# Edits to a minibinder against a bacterial nucleotidyl transferase domain protein

The target is a bacterial polymerase nucleotidyl transferase domain-containing protein.

Target sequence: MNIKTVKEYEYYRKNWRDYSNRLKSEVLKVLPDAEVYVFGSVVRGNTHPTSDIDVLIVSREFKNIKKRIETHAQLRLLFLDIPFEFHLITPEKLPFYKKMAKGAIVRV

Starting binder: SLDRIIDILLRAARALILAQEEGDGDEDDAFRSLGRSPRARREMNEAQRAIAEIVRREGISREELKRRVQARLQ

All structures and binding outcomes here are predictions about the interface, untested by experiment.

## 1. G23->D

The starting binder serves as the first reference. Its G23, in helix 1, has no stable contact with the target. With G23->D, predicted binding is essentially unchanged. The aspartate also finds no partner, which probably explains why the added charge matters little. The edit is not kept.

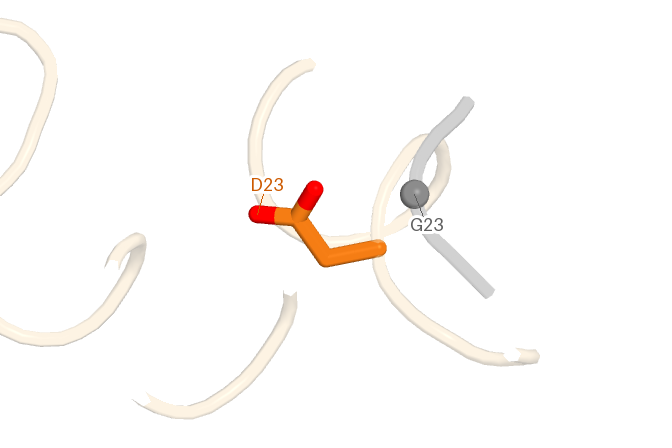
The G23->D edit, with the old residue gray and the new one orange; target residues, blue in other close-ups, are too distant to appear. Here and below, any dashes link polar atoms that lie close in one sampled model; the description keeps to bonds found in a majority of the models.

## 2. Q20->F and A52->I

Binder Q20, in helix 1, hydrogen-bonds to target R68, while A52, in helix 2, grazes target L80. The variant with Q20->F and A52->I is predicted to bind worse and is dropped. It cannot be placed reliably on the target, so its contacts are unknown. Losing a polar bond or crowding L80 could each be responsible.

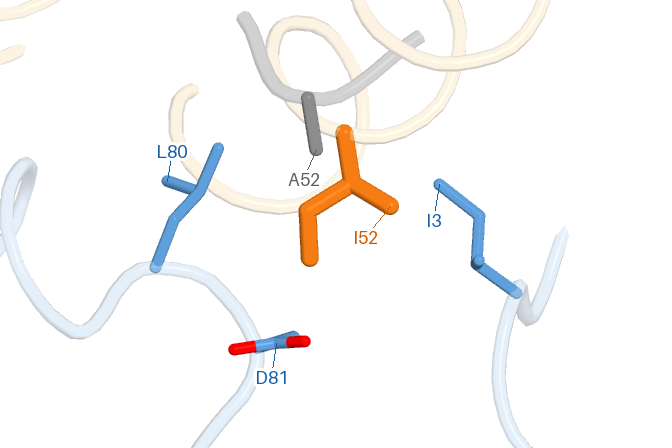
The A52->I edit beside target I3, L80 and D81.

## 3. I17->V and Q48->F

In helix 1, binder I17 rests against target I65, R68 and I69. In helix 2, Q48 lies against target R76 and L80, hydrogen-bonding to R76 and the L80 backbone. The modelled interface deteriorates with I17->V and Q48->F, and the reference stands.

Both new side chains keep the same neighbours, and binder L16 gains contact with target H72. Phenylalanine cannot make glutamine's hydrogen bonds, a plausible cost, although the smaller valine may also contribute.

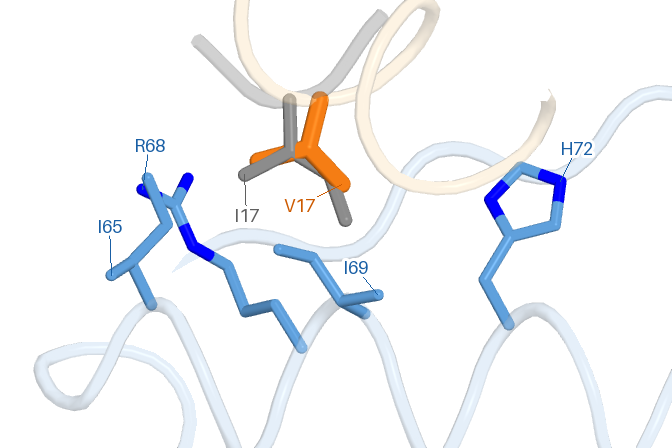
The I17->V edit among target I65, R68, I69 and H72.

## 4. R49->Q and L65->F

Binder R49, in helix 2, contacts target M1, and L65, in helix 3, sits at the edge of target L77 and L80. R49->Q with L65->F leaves predicted binding about level, and neither is retained.

Q49 lets go of M1, while F65 settles against L77. Binder L9 reaches target R76 and binder R36 pairs with target E85, but binder L18 leaves target I65. These gains and losses may cancel.

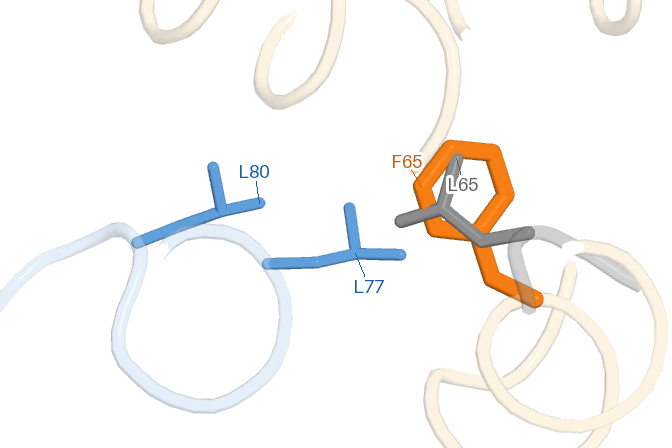
The L65->F edit near target L77 and L80.

## 5. R14->K and R56->L

Binder R14, in helix 1, leans on target I69, and R56, in helix 2, only just reaches target D81. After R14->K and R56->L, the modelled interface is comparable to the reference, which stays.

K14 preserves the I69 contact, suggesting that either long side chain can cover this nonpolar residue. L56 has no lasting partner, and binder L18 separates from target I65, at no evident net cost.

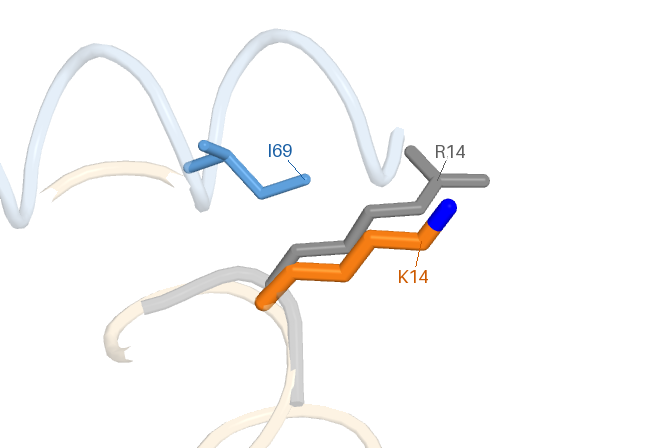
The R14->K edit next to target I69.

## 6. L18->I and I51->L

Binder L18, in helix 1, touches target I65, while I51, in helix 2, lies against target L77 and L80. The variant combining L18->I and I51->L is predicted to bind about as well as the reference and is not adopted.

L51 holds both target leucines, but neither I18 nor binder I17 stays in contact with I65. That target residue therefore appears to be a dispensable part of the site.

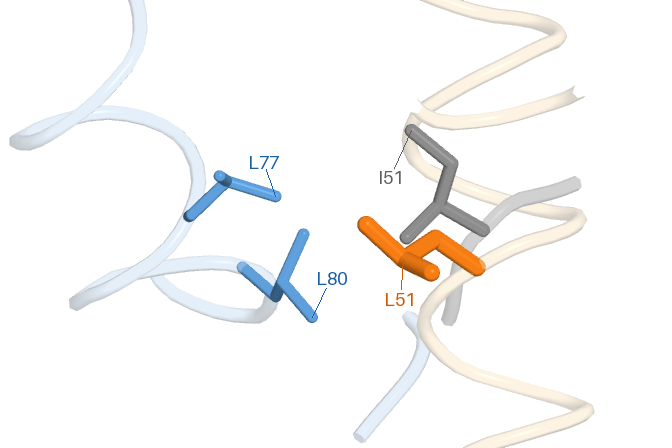
The I51->L edit with target L77 and L80.

## 7. L34->R and N45->R

Binder L34, in the loop after helix 1, rests on target Y97, and N45, in helix 2, has no regular partner. With L34->R and N45->R, predicted binding is stronger, and this variant becomes the reference.

The new contacts are faint: R34 brushes target E85 and R45 brushes target D52. Positive charge near these acidic residues may help, but the effects of the two edits cannot be separated.

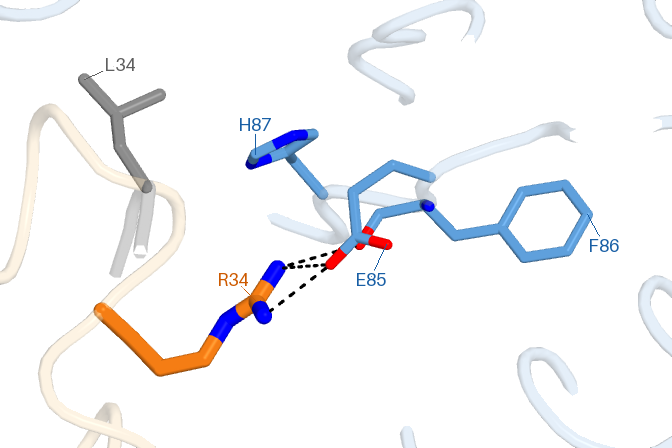
The L34->R edit near target E85, F86 and H87, with the old binder superimposed on the new pose.

## 8. S33->N and R41->G

In the new reference, binder loop residue S33 hydrogen-bonds to target H87, and R41, in helix 2, forms salt bridges with target D52 and E85. S33->N and R41->G make little difference to predicted binding and are not carried forward.

Neither new residue engages the target. Binder I17 and L18 also lose target I65, and binder I51 loses target L80. A new hydrogen bond from binder Q20 to the target F86 backbone may compensate, but the contacts do not fully explain this tolerance.

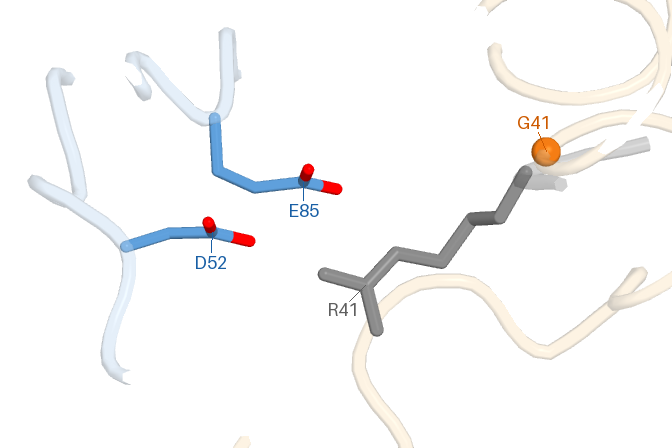
The R41->G edit opposite target D52 and E85.

## 9. R45->W

Binder R45, in helix 2, makes only glancing contact with target D52. The modelled interface improves with R45->W, which joins the reference.

W45 has no persistent target contact of its own. Elsewhere, binder Q20 gains hydrogen bonds to target H87 and the F86 backbone, binder V69 meets target Q74, and binder L18 leaves target I65. The large ring may act indirectly by shifting how the binder sits. Positive charge at position 45 appears unnecessary.

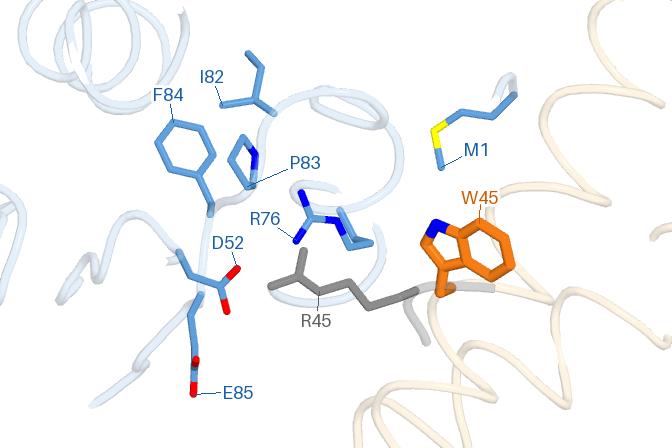
The R45->W edit with nearby target residues including D52, R76, I82, P83, F84 and E85.

## 10. L16->F and D26->N

Binder L16, in helix 1, sits against target H72, and loop residue D26 skims target F96. Predicted binding is much weaker with L16->F and D26->N, so both are discarded.

F16 hardly reaches H72, and N26 has no stable partner. Binder L9, L10 and I17 gain contacts with target R76, A73 and H72, respectively. However, binder I51 leaves target L77, and binder Q20 and Q70 lose their hydrogen bonds to target H87 and E70. The bulkier ring may displace helix 1, though removing the loop's charge could also matter.

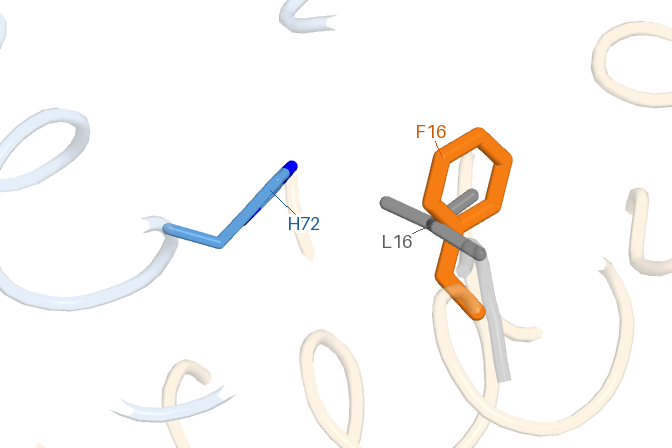
The L16->F edit beside target H72.

## 11. R49->W

Binder R49, in helix 2, has no sustained target contact in the current reference. The R49->W variant is predicted to bind worse and is set aside.

W49 makes marginal contact with target M1. Binder Q20 exchanges its bonds to target F86 and H87 for one to Y97, and binder V69 loses target Q74. The lost contacts are those that arrived with W45, suggesting that a large ring at position 49 disturbs that arrangement.

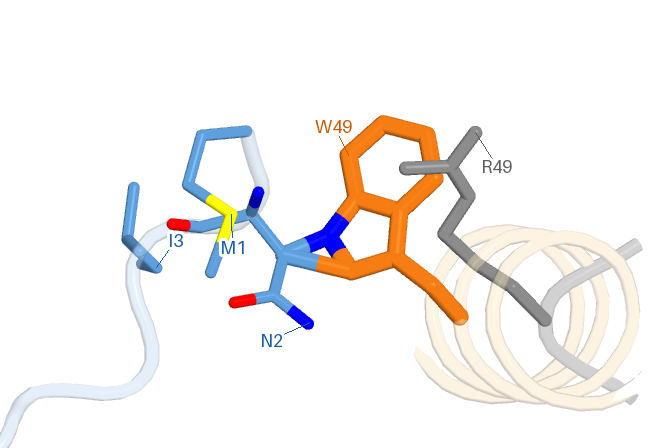
The R49->W edit near target M1, N2 and I3.

## 12. E27->R and M44->F

Binder loop residue E27 lightly touches target F96 and M100, while M44, in helix 2, lies along target R76. With E27->R and M44->F, the modelled interface deteriorates sharply, and the reference is unchanged.

R27 is disengaged, and F44 remains against R76. Binder Q20 loses the target F86 backbone, and binder V69 and Q70 lose target Q74 and E70. A rigid ring may fit less easily than flexible methionine, but the charge reversal is also a possible cause.

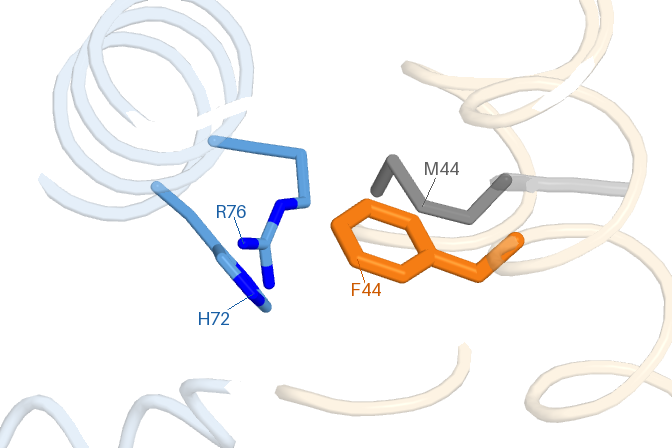
The M44->F edit with target H72 and R76.

## 13. D24->E and E27->D

In the binder loop, D24 forms a salt bridge with target K93, and E27 grazes target F96 and M100. The variant with D24->E and E27->D is predicted to bind better and takes over as the reference.

E24 keeps the salt bridge, lies against target K93, F96 and Y97, and hydrogen-bonds to Y97. D27 has no regular partner. The backbone of binder K66 gains a hydrogen bond to target Q74, while binder R41 releases target D52. The extra reach of glutamate at position 24 is a plausible explanation, although neither edit is tested alone.

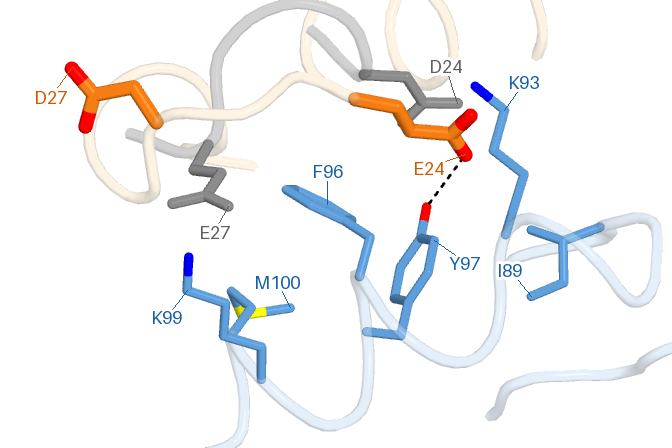
The D24->E and E27->D edits with target I89, K93, F96, Y97, K99 and M100.

## 14. I51->L

Binder I51, in helix 2, now rests on target L77. Predicted binding is weaker with I51->L, so isoleucine stays.

L51 contacts target L80 instead. Binder Q48 loses its hydrogen bond to target R76 and binder L10 leaves target I69, although binder R62 also moves away from the like-charged target K29. In variant 6, the same edit alongside L18->I preserves the L77 contact with no net penalty. Its effect may thus depend on whether the surrounding design lets leucine reach L77.

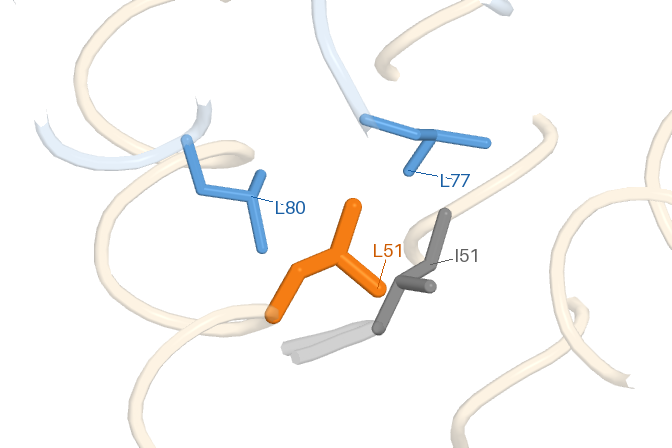
The I51->L edit beside target L77 and L80.

## 15. S33->N

In this reference, binder loop residue S33 hydrogen-bonds to target E85. The modelled interface holds level with S33->N, and the edit is not kept.

N33 makes no lasting contact, but binder D28, R36 and R49 form salt bridges with target K102, E85 and D81, respectively. Together with variant 8, this suggests that other polar contacts can stand in for the serine's hydrogen bond.

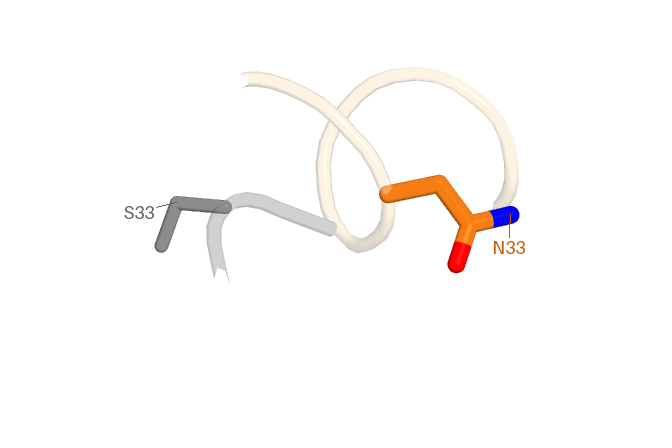
The S33->N edit, with the old binder superimposed on the new pose and no target residue near enough to show.

## 16. A13->E

Binder A13, in helix 1, sits against target H72. The A13->E variant is predicted to bind far worse and is rejected.

E13 stays against H72, hydrogen-bonds to it and forms a salt bridge with target R76. Binder I17 and R41 also gain target H72 and D52. Meanwhile, binder L9, L16 and K66 lose interactions with target A73, H72 and Q74. The new polar bonds probably cannot repay the cost of fitting a larger, charged group into a tight space.

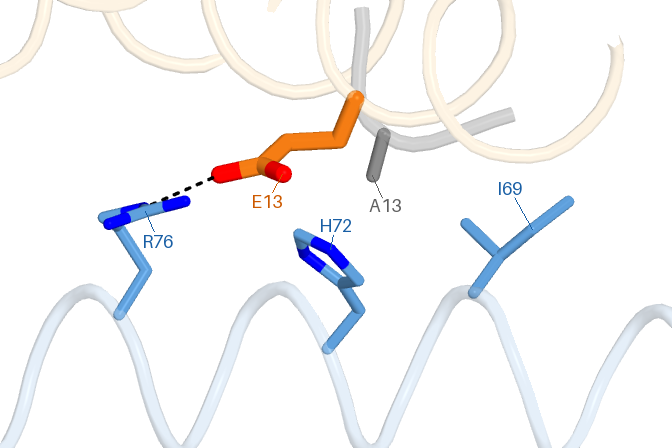
The A13->E edit among target I69, H72 and R76.

## 17. E21->D and D26->E

Binder E21, in helix 1, lies against target R68 and forms a salt bridge with it, while loop residue D26 now has no stable partner. Predicted binding remains similar after E21->D and D26->E, and the reference stands.

The shorter D21 keeps the salt bridge without the close packing. E26 brushes target F96, and binder D28 pairs with target K102. At position 21, charge seems to matter more than length.

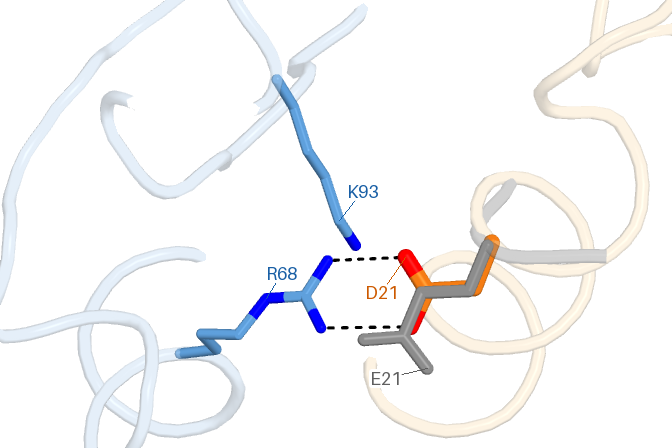
The E21->D edit with target R68 and K93.

## 18. A13->S

A13->S adds a hydroxyl to the helix 1 alanine that rests on target H72. The modelled interface deteriorates severely, and alanine is retained.

S13 contacts target H72 and A73, hydrogen-bonding to H72 and the I69 and A73 backbones. Binder I17, L18 and I51 gain contacts, but binder L10 and L16 leave target I69 and H72, and binder Q20 loses the target F86 backbone. As with glutamate, added hydrogen bonds accompany disrupted packing nearby. The position seems to need a side chain that is both small and nonpolar.

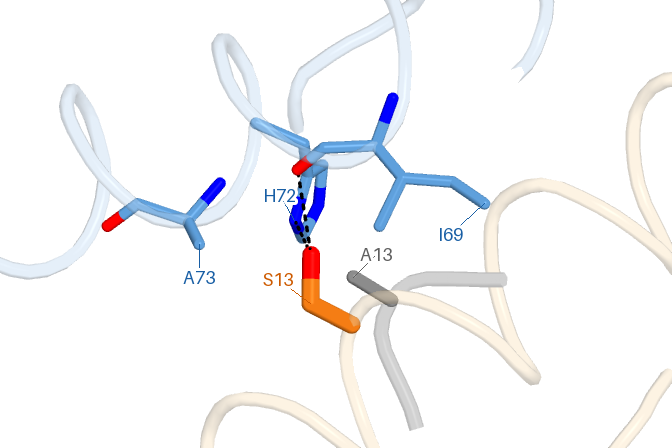
The A13->S edit among target I69, H72 and A73.

## 19. I51->W

I51->W replaces the helix 2 isoleucine that touches target L77. Predicted binding is far weaker, and the edit is dropped.

W51 spans target L77 and L80. In helix 3, binder L65 loses L77, and binder R62 loses its salt bridge to target E26 while moving away from target K29. The large ring probably pushes this helix out of position.

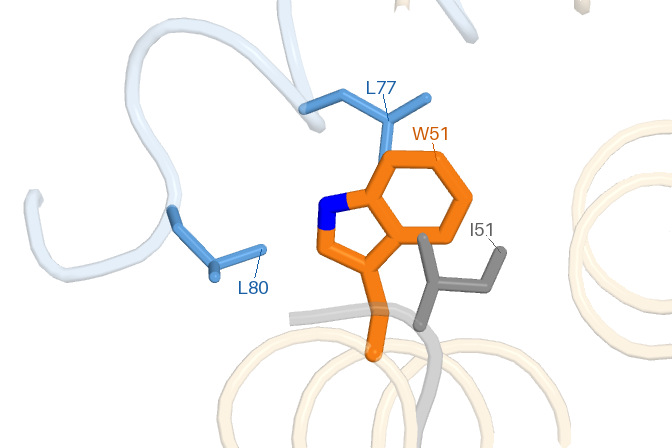
The I51->W edit against target L77 and L80.

## The final design

The best design is variant 13, which is predicted to bind far better than the start and has a confidently modelled interface. It carries D24->E, E27->D, L34->R and N45->W, the last reached by way of arginine.

Final binder: SLDRIIDILLRAARALILAQEEGEGDDDDAFRSRGRSPRARREMWEAQRAIAEIVRREGISREELKRRVQARLQ

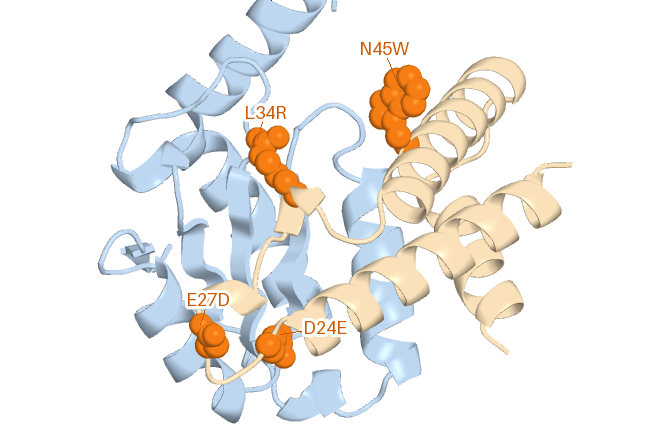
The final complex, with the target pale blue, the binder pale orange and side chains that differ from the start as orange spheres.

## What the predictions favor

Along helix 1, the predictions favor a close nonpolar fit against target I69, H72 and A73, with alanine at binder position 13 and aliphatic L9, L10, L16 and I17 around it. Polar groups suit the far end of this helix and the loop: glutamine at 20 for target H87 and the F86 backbone, an acid at 21 for target R68, and glutamate at 24 for target K93 and Y97, tested only together with D27.

In helix 2, the favored design has M44 and Q48 against target R76, and I51 against target L77. Helix 3 adds L65 on the same leucine and hydrogen bonds to target E70 and Q74. Tryptophan is preferred to arginine at binder position 45, though no direct contact explains why. Binder positions 14, 18, 23, 33, 41 and 56 appear tolerant of the edits tried.

The clearest things to avoid are polar side chains at binder position 13 and tryptophan at 49 or 51; in the final design, even leucine at 51 weakens predicted binding. Phenylalanine at 16, 20, 44 or 48 is also suspect, though each is seen only in a paired edit. Overall, the predictions favor preserving the close fit of the helices over adding a hydrogen bond or a larger ring that disturbs it.